A surface rich in leucine, methionine and phenylalanine poses a problem of fit: a binder must cover oily side chains closely while accommodating the polar groups among them. The target here, an SCP2 sterol-binding domain-containing protein from Deinococci, presented such a surface.

Target sequence: MTAKELLLRMPEALDATAAGATSAVVQYEISEPVHHVLAGGELQALEGRASEPDLTVTIADTDLVELFHGRLNPMTAFMSGRLKVGGDIALAQRLVGFFDQEAMTSWAPEAEAAEASA

The starting design was a helical minibinder of 82 residues: MEEEMEKFFEALEKAIKKGDEEEAKSFSAAVLIGLIFNPDYAESFYEFLKRKARESGGALKKFLRQIIEILENFLKKLRKKN

In silico complex, binder last:
């Protein structure tokens, strides 16, 4: 799964109850930018840049893929300058709770997950 | 990994000491956003911050408590299926 494919699939993992009435535009600066529009308990993933994003997440495609597959941890990504977040920081802190981690983990099968699916 | 967490904490401490709460929030927010994509680190980070909060006071302790609460809720959702 590419970085772009991951970001475009993330609406499937939205926890609408956790997101509640939150409205947000999140820009992801990967090689082919993607942005998320959250409104009314729904998330849309759109190609390209938003004109006035509330939050910008900057990461190289390869680093996001490494992070998602567990080969790069979030602390290392931040401390080495590979992951940057700017804009509405309070929104960033809330976003962490808006996604179903079981769903997202299922998209990056580990050896154990692959065995379980047999 | 402990060494990296200590360096992260030193950066947070420095930012809070100079009154730059936005910088400290940005540092923690970046790690939190990363947990969306890789949650494996969350428990270690939570335990580390709890230890640092017990050793801290004032504005730093208040800031760490905010992040600890976010991580506590995040981990609770991860554990709900056990």
């Amino acid at each position: 799964m590419t970085a772009k494919e991951l970001l475009l699939r993330m609406p499937e993992a939205l926890d609408a109850t956790a997101a509640g009435a939150t409205s947000a535009v999140v820009q992801y600066e990967i090689s082919e930018p993607v942005h998320h529009v959250l409104a009314g308990g729904e998330l849309q993933a759109l190609e390209g840049r938003a004109s006035e994003p509330d939050l910008t997440v900057t990461i190289a495609d390869t680093d996001l893929v490494e992070l998602f597959h567990g080969r790069l941890n979030p602390m290392t990504a931040f401390m080495s300058g590979r992951l940057k977040v700017g804009g509405d920081i309070a929104l960033a802190q809330r976003l962490v709770g808006f996604f179903d981690q079981e769903a997202m983990t299922s998209w990056a099968p580990e050896a154990e997950a692959a065995e379980a699916s047999a | 990994m402990e060494e990296e967490m200590e360096k992260f904490f030193e950066a947070l401490e420095k930012a809070i000491k100079k009154g730059d709460e936005e910088e400290a929030k940005s540092f923690s927010a970046a790690v939190l956003i990363g947990l969306i994509f890789n949650p494996d680190y969350a428990e270690s980070f939570y335990e580390f911050l709890k230890r640092k909060a017990r050793e801290s006071g004032g504005a730093l302790k208040k800031f760490l408590r905010q992040i600890i609460e976010i991580l506590e809720n995040f981990l609770k959702k991860l554990r709900k299926k056990n």

All structures and binding outcomes were computed, and none was tested by experiment. In the starting model, the binder's second helix laid I33, I36 and F37 against nonpolar target residues. Its first helix lay beside target M75 and M79, and its fourth ran past target Q93, V96 and Q101. Each variant was made by editing the running best, initially this design.

The first variant, N38A/I70V, left predicted affinity about the same and was not kept. Alanine gave up the asparagine's hydrogen bonds to the backbone of target L67 and L72, while binder Y41 gained one to the backbone of target G70, possibly in compensation. The shorter V70 only grazed target Q93 and V96.

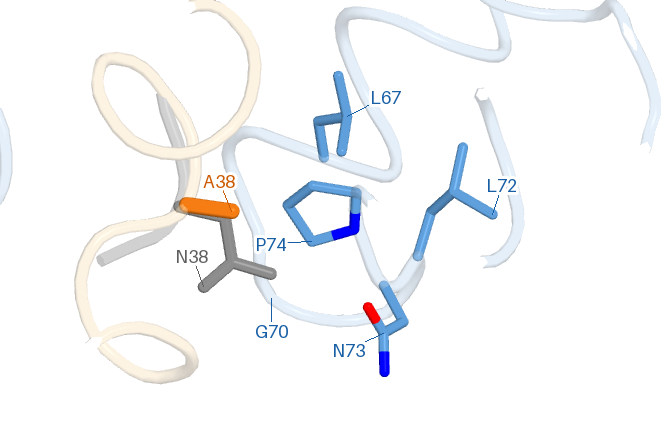
N38A beside target L67, G70 and L72, with the old side chain gray, the new one orange and target residues blue. Dashes in these pictures mark polar contacts in a single prediction; a bond that most other predictions lack is treated as absent in the text.

K25Y/V31I came out level in the prediction, so the starting design stayed. Tyrosine rested against target I89 as lysine had, and isoleucine added target P74 to the valine's contacts with M75 and F78, without evident benefit.

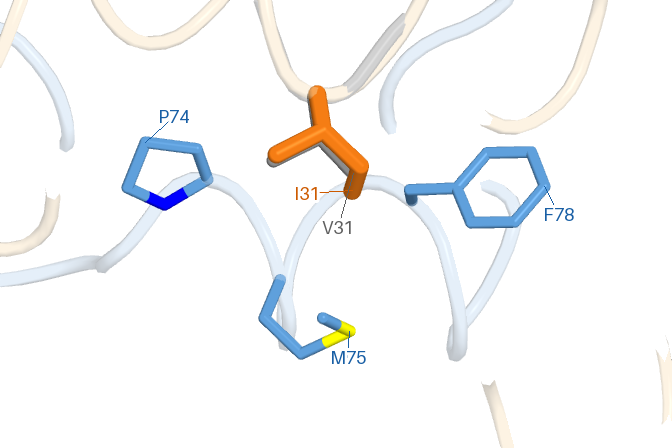
V31I beside target P74, M75 and F78.

For I36K/N38L/K77A, predicted affinity was far lower. The binder could not be placed reliably, leaving only the old contacts as a guide. I36 had nestled among target L95, V96, F99 and M104, where a charged lysine would probably be costly to bury. The other edits removed side chains that had made polar bonds to the target, so the blame could not be divided.

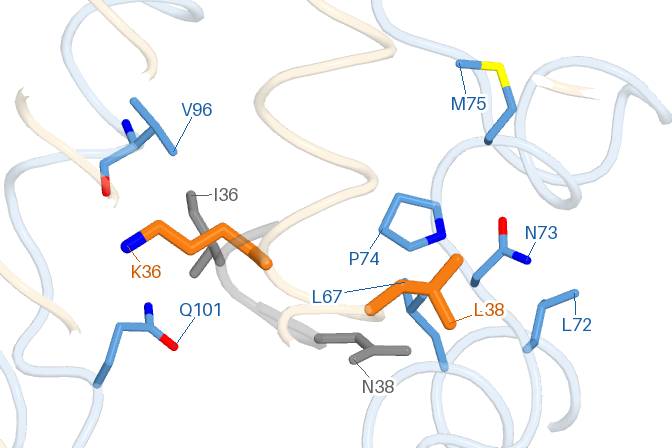
I36K and N38L laid onto the earlier design's pose, near target L67, P74, V96 and Q101.

E4L/A15E/N38A came out ahead in the prediction and became the running best. Binder E4 had hydrogen-bonded to target T76, whereas leucine lay against M75, T76 and M79. E15 made no lasting contact, and the exchange of hydrogen bonds seen earlier with N38A recurred. Since that had brought no gain before, matching leucine to the target's methionines was the likeliest source of improvement.

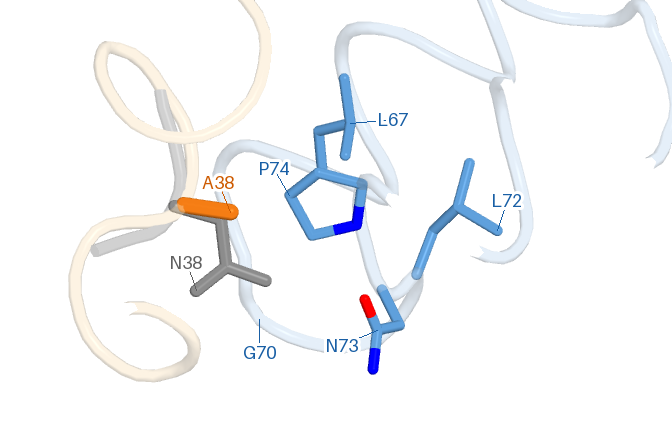
N38A near target L67, G70, L72 and P74.

Predicted affinity was higher with M1S/F27G/L35F, and all three edits were carried forward. Phenylalanine at binder position 35 settled against target P74, which leucine had only brushed; aromatic faces often pair well with proline rings. Meanwhile, serine let go of target N73 and glycine surrendered most of the contact with target F78. Either the added ring or the reduced bulk could have helped.

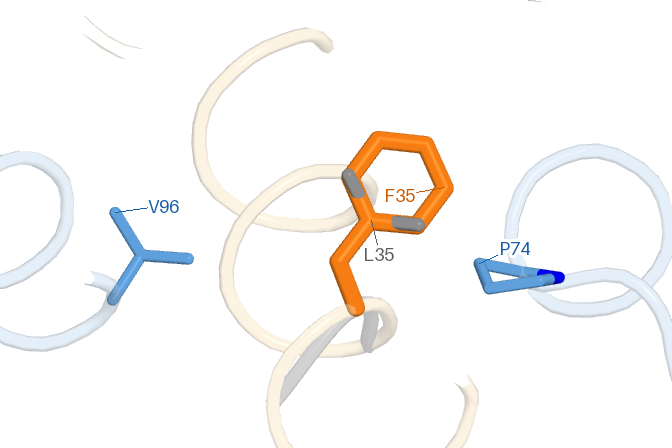
L35F beside target P74 and V96.

S1M/G27F/F74Y fell behind the running best in the prediction. The restored F27 again met target F78, and Y74 touched target V96 and Q101 just as phenylalanine had. These contacts did not explain the loss, which could have come from the reversions or from the new hydroxyl.

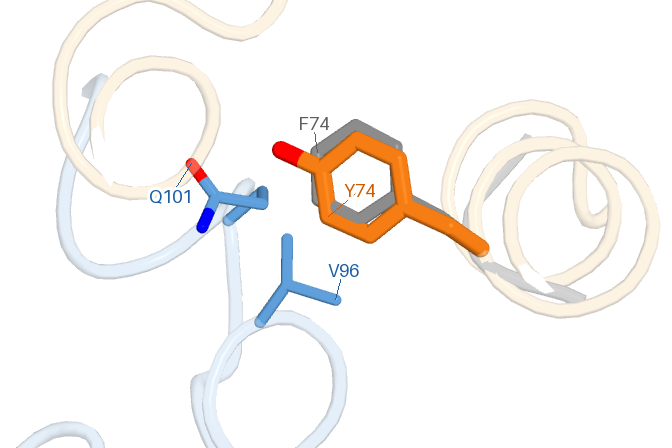
F74Y beside target V96 and Q101.

S1W/L32I/K77N gave a much lower predicted affinity. Tryptophan reached target N73 and isoleucine added target V96, but asparagine lost both the lysine's salt bridge to target D15 and its hydrogen bond to the backbone of target G97. Being short and neutral, it probably could not replace that long, charged link.

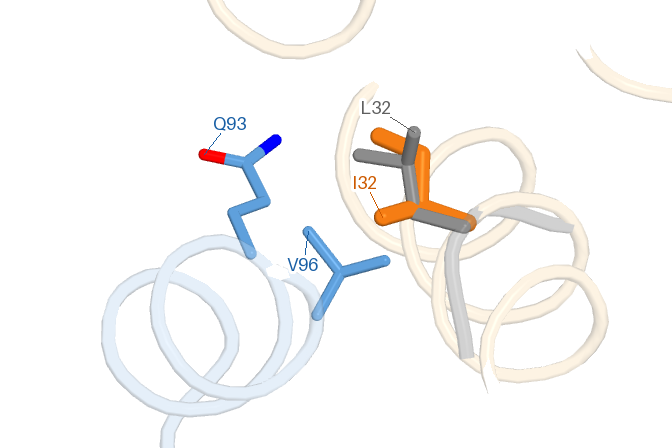
L32I beside target Q93 and V96.

With E3D/Y41F the prediction hardly moved, and the running best stood. Neither acid at binder position 3 engaged the target. Phenylalanine lacked the tyrosine's hydrogen bond to target G70 but preserved its packing along G70, L72, N73 and P74, suggesting that the hydroxyl was dispensable.

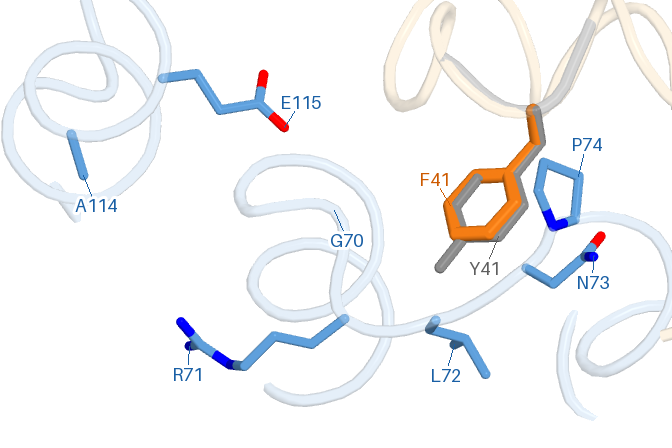
Y41F beside the target stretch from G70 to P74.

K7Y/A38L/K77A came out behind in the prediction. Tyrosine made fuller contact with target M79, but alanine forfeited the links to target D15 and G97. L38 shifted its contacts from target P74 toward G70, while binder Y41 lost its hold on target G70 and L72. Crowding by leucine and removal of the lysine were both plausible causes.

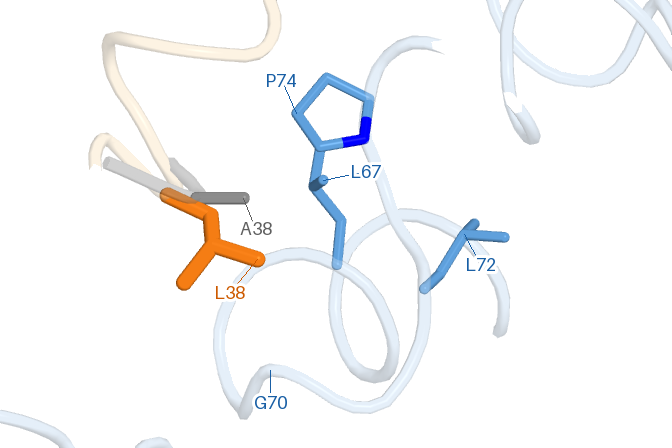
A38L among target L67, G70, L72 and P74.

G27Q/F37L/P39L lowered predicted affinity sharply, and no dependable model of the complex emerged. Binder F37 had sat among target L6, L7, M10, L64 and M104, a pocket that leucine might fill poorly. Replacing P39, which had touched target Q101, could also have disturbed the start of the binder's third helix, and an effect of the glutamine could not be excluded.

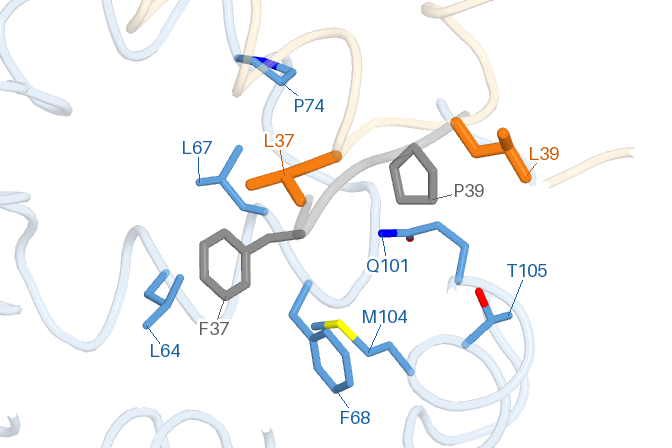
F37L and P39L laid onto the earlier design's pose, near target L64, L67, Q101 and M104.

Predicted affinity was lower for Y41D/I70P/K80D. Aspartate at binder position 41 traded the ring's broad contact with the target loop for a hydrogen bond to N73, probably a poor exchange. P70 still touched target Q93, although proline lacks a backbone NH and may have strained the fourth helix. Binder position 80 remained off the interface.

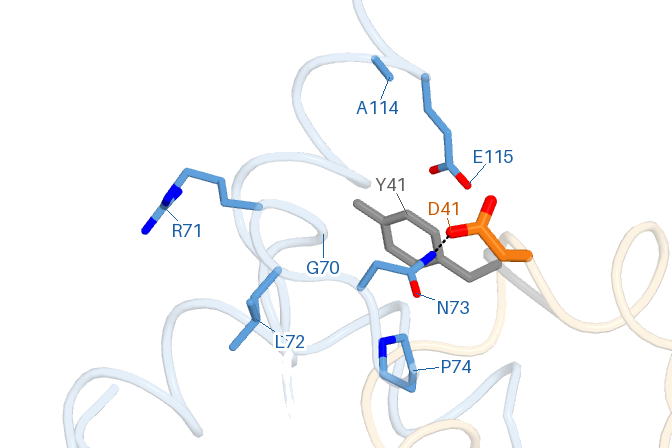
Y41D beside target G70, L72, N73 and P74.

L4D/S26Y/F35I trailed the running best in the prediction. Aspartate hydrogen-bonded to target T76 but abandoned M75 and M79, and isoleucine only skimmed target P74. Tyrosine exchanged the serine's hydrogen bond to the backbone of target V85 for packing against G86 and I89. The result fitted a useful role for binder L4 and F35 without isolating either.

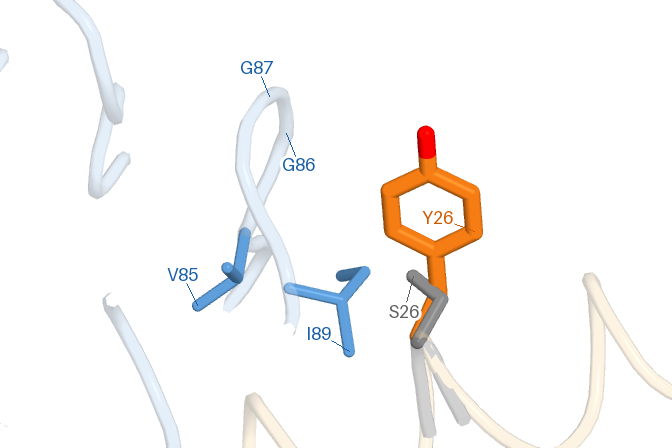
S26Y beside target V85, G86, G87 and I89.

I36G/L78M came out far behind in the prediction. Methionine kept the leucine's contact with target Q101, but glycine withdrew from target L95, V96 and F99. Its neighbors were affected too: binder I33 lost target L95, and binder F37 moved from target L6 and M104 toward L67 and F68. The isoleucine therefore seemed both to fill a hydrophobic hollow and to seat its helix.

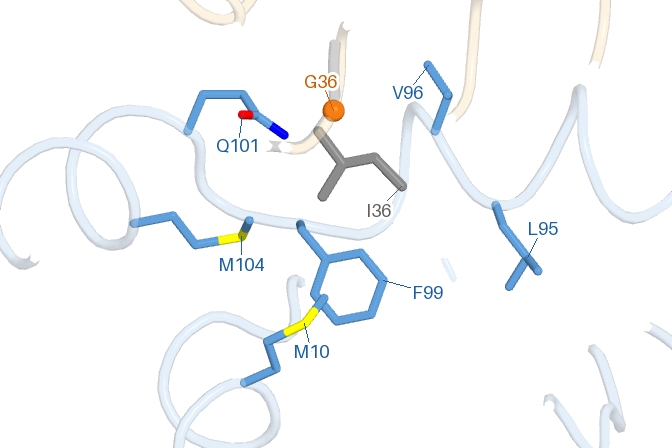
I36G among target L95, V96, F99, Q101 and M104.

For F45L/K80L, predicted affinity was higher, and this variant became the running best. L45 touched target M75 as phenylalanine had, and L80, like the lysine, had no persistent partner on the target. Elsewhere, binder L4 gained target N73 and binder V31 gained target P74. A small repacking may have helped, but the edited residues' own contacts offered no explanation.

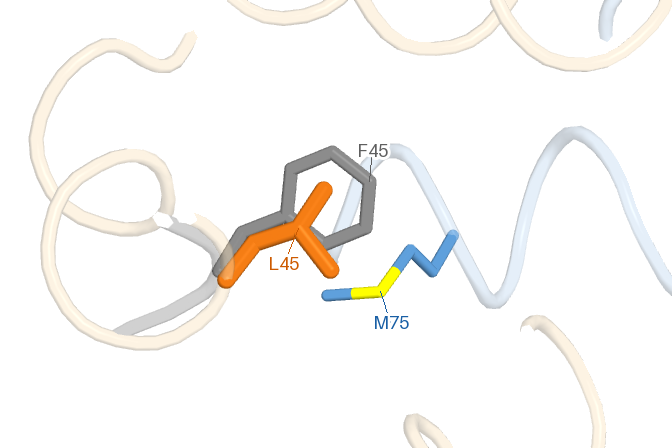
F45L beside target M75.

I70V/K81S made no appreciable difference to predicted affinity and was set aside. Valine maintained the contact with target Q93, while serine nearly lost the one with target E102. Both positions appeared to tolerate these smaller side chains.

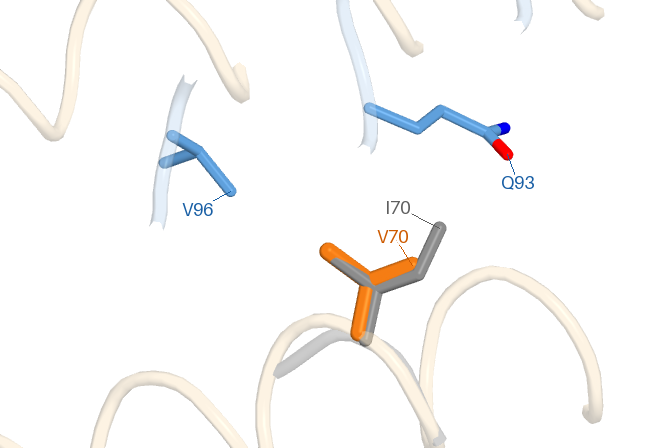
I70V beside target Q93 and V96.

The prediction placed F37M/Y41D behind the running best. Methionine touched target L64, L67 and F68 but no longer reached L6, L7, M10 or M104. Aspartate again replaced ring packing with a hydrogen bond to target N73, and binder K77 lost its bond to target G97. Y41D had already appeared in a losing variant, so the cost of F37M alone remained uncertain.

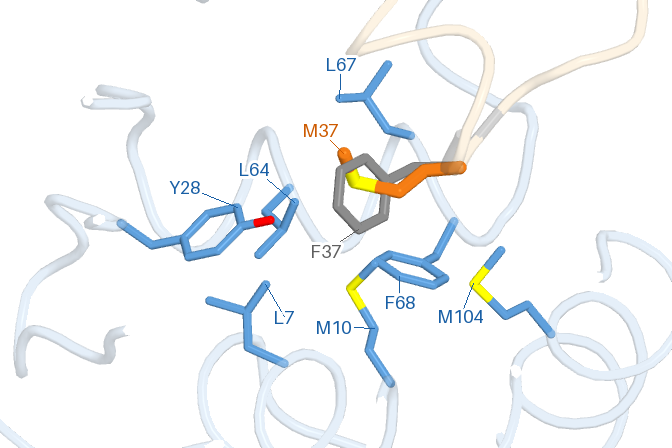
F37M among target L7, M10, L64, L67, F68 and M104.

G27L/F74W had a lower predicted affinity. Leucine made firmer contact with target F78 than glycine had, and tryptophan added a hydrogen bond to the backbone of target V96, yet binder V31 lost target P74. As in the earlier variant that enlarged both positions, extra bulk at one or the other may have impaired the fit.

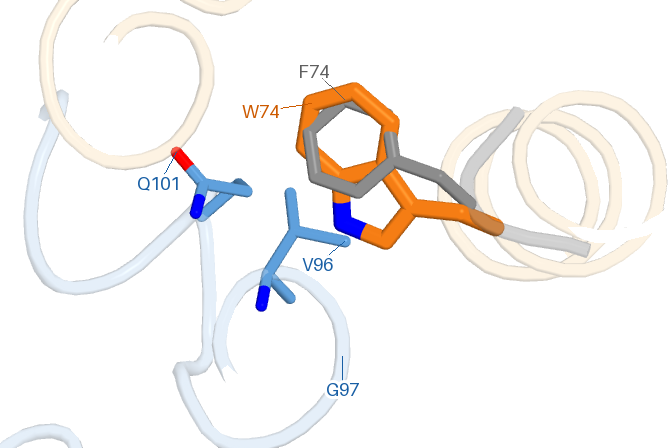
F74W beside target V96, G97 and Q101.

The best design overall thus carried M1S/E4L/A15E/F27G/L35F/N38A/F45L/K80L. It came out far ahead of the start in the prediction, with a confidently modelled interface.

Final sequence: SEELMEKFFEALEKEIKKGDEEEAKSGSAAVLIGFIFAPDYAESLYEFLKRKARESGGALKKFLRQIIEILENFLKKLRLKN

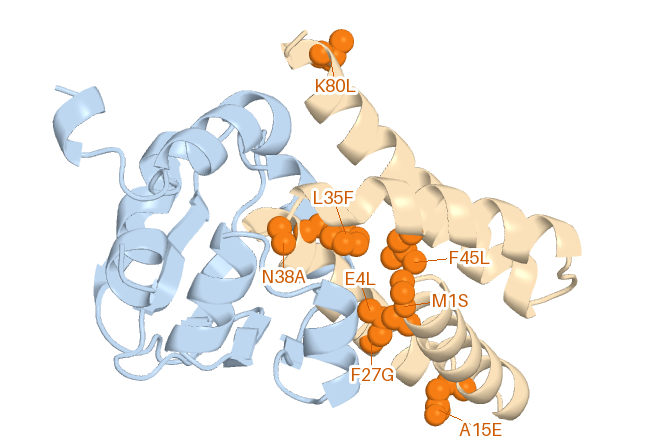
The final complex, with the target pale blue, the binder pale orange and side chains that differ from the start as orange spheres.

Against this target, the predictions favored a binder helix presenting a branched hydrophobic side chain at position 36 and an aromatic ring at 37, supported by the unedited I33. Around target P74 and M75, they favored nonpolar cover from binder L4, F35 and L45, a small residue at 38, and either tyrosine or phenylalanine at 41. The polar contact with the strongest support was binder K77 reaching target D15 and G97.

Because edits always came in groups, these preferences were inferences. On that evidence, the predictions favored avoiding charge or glycine at binder position 36, loss of the ring at 37, aspartate at 4 or 41, leucine at 38, proline at 70, a short neutral residue at 77, and added bulk at 27 and 74 together.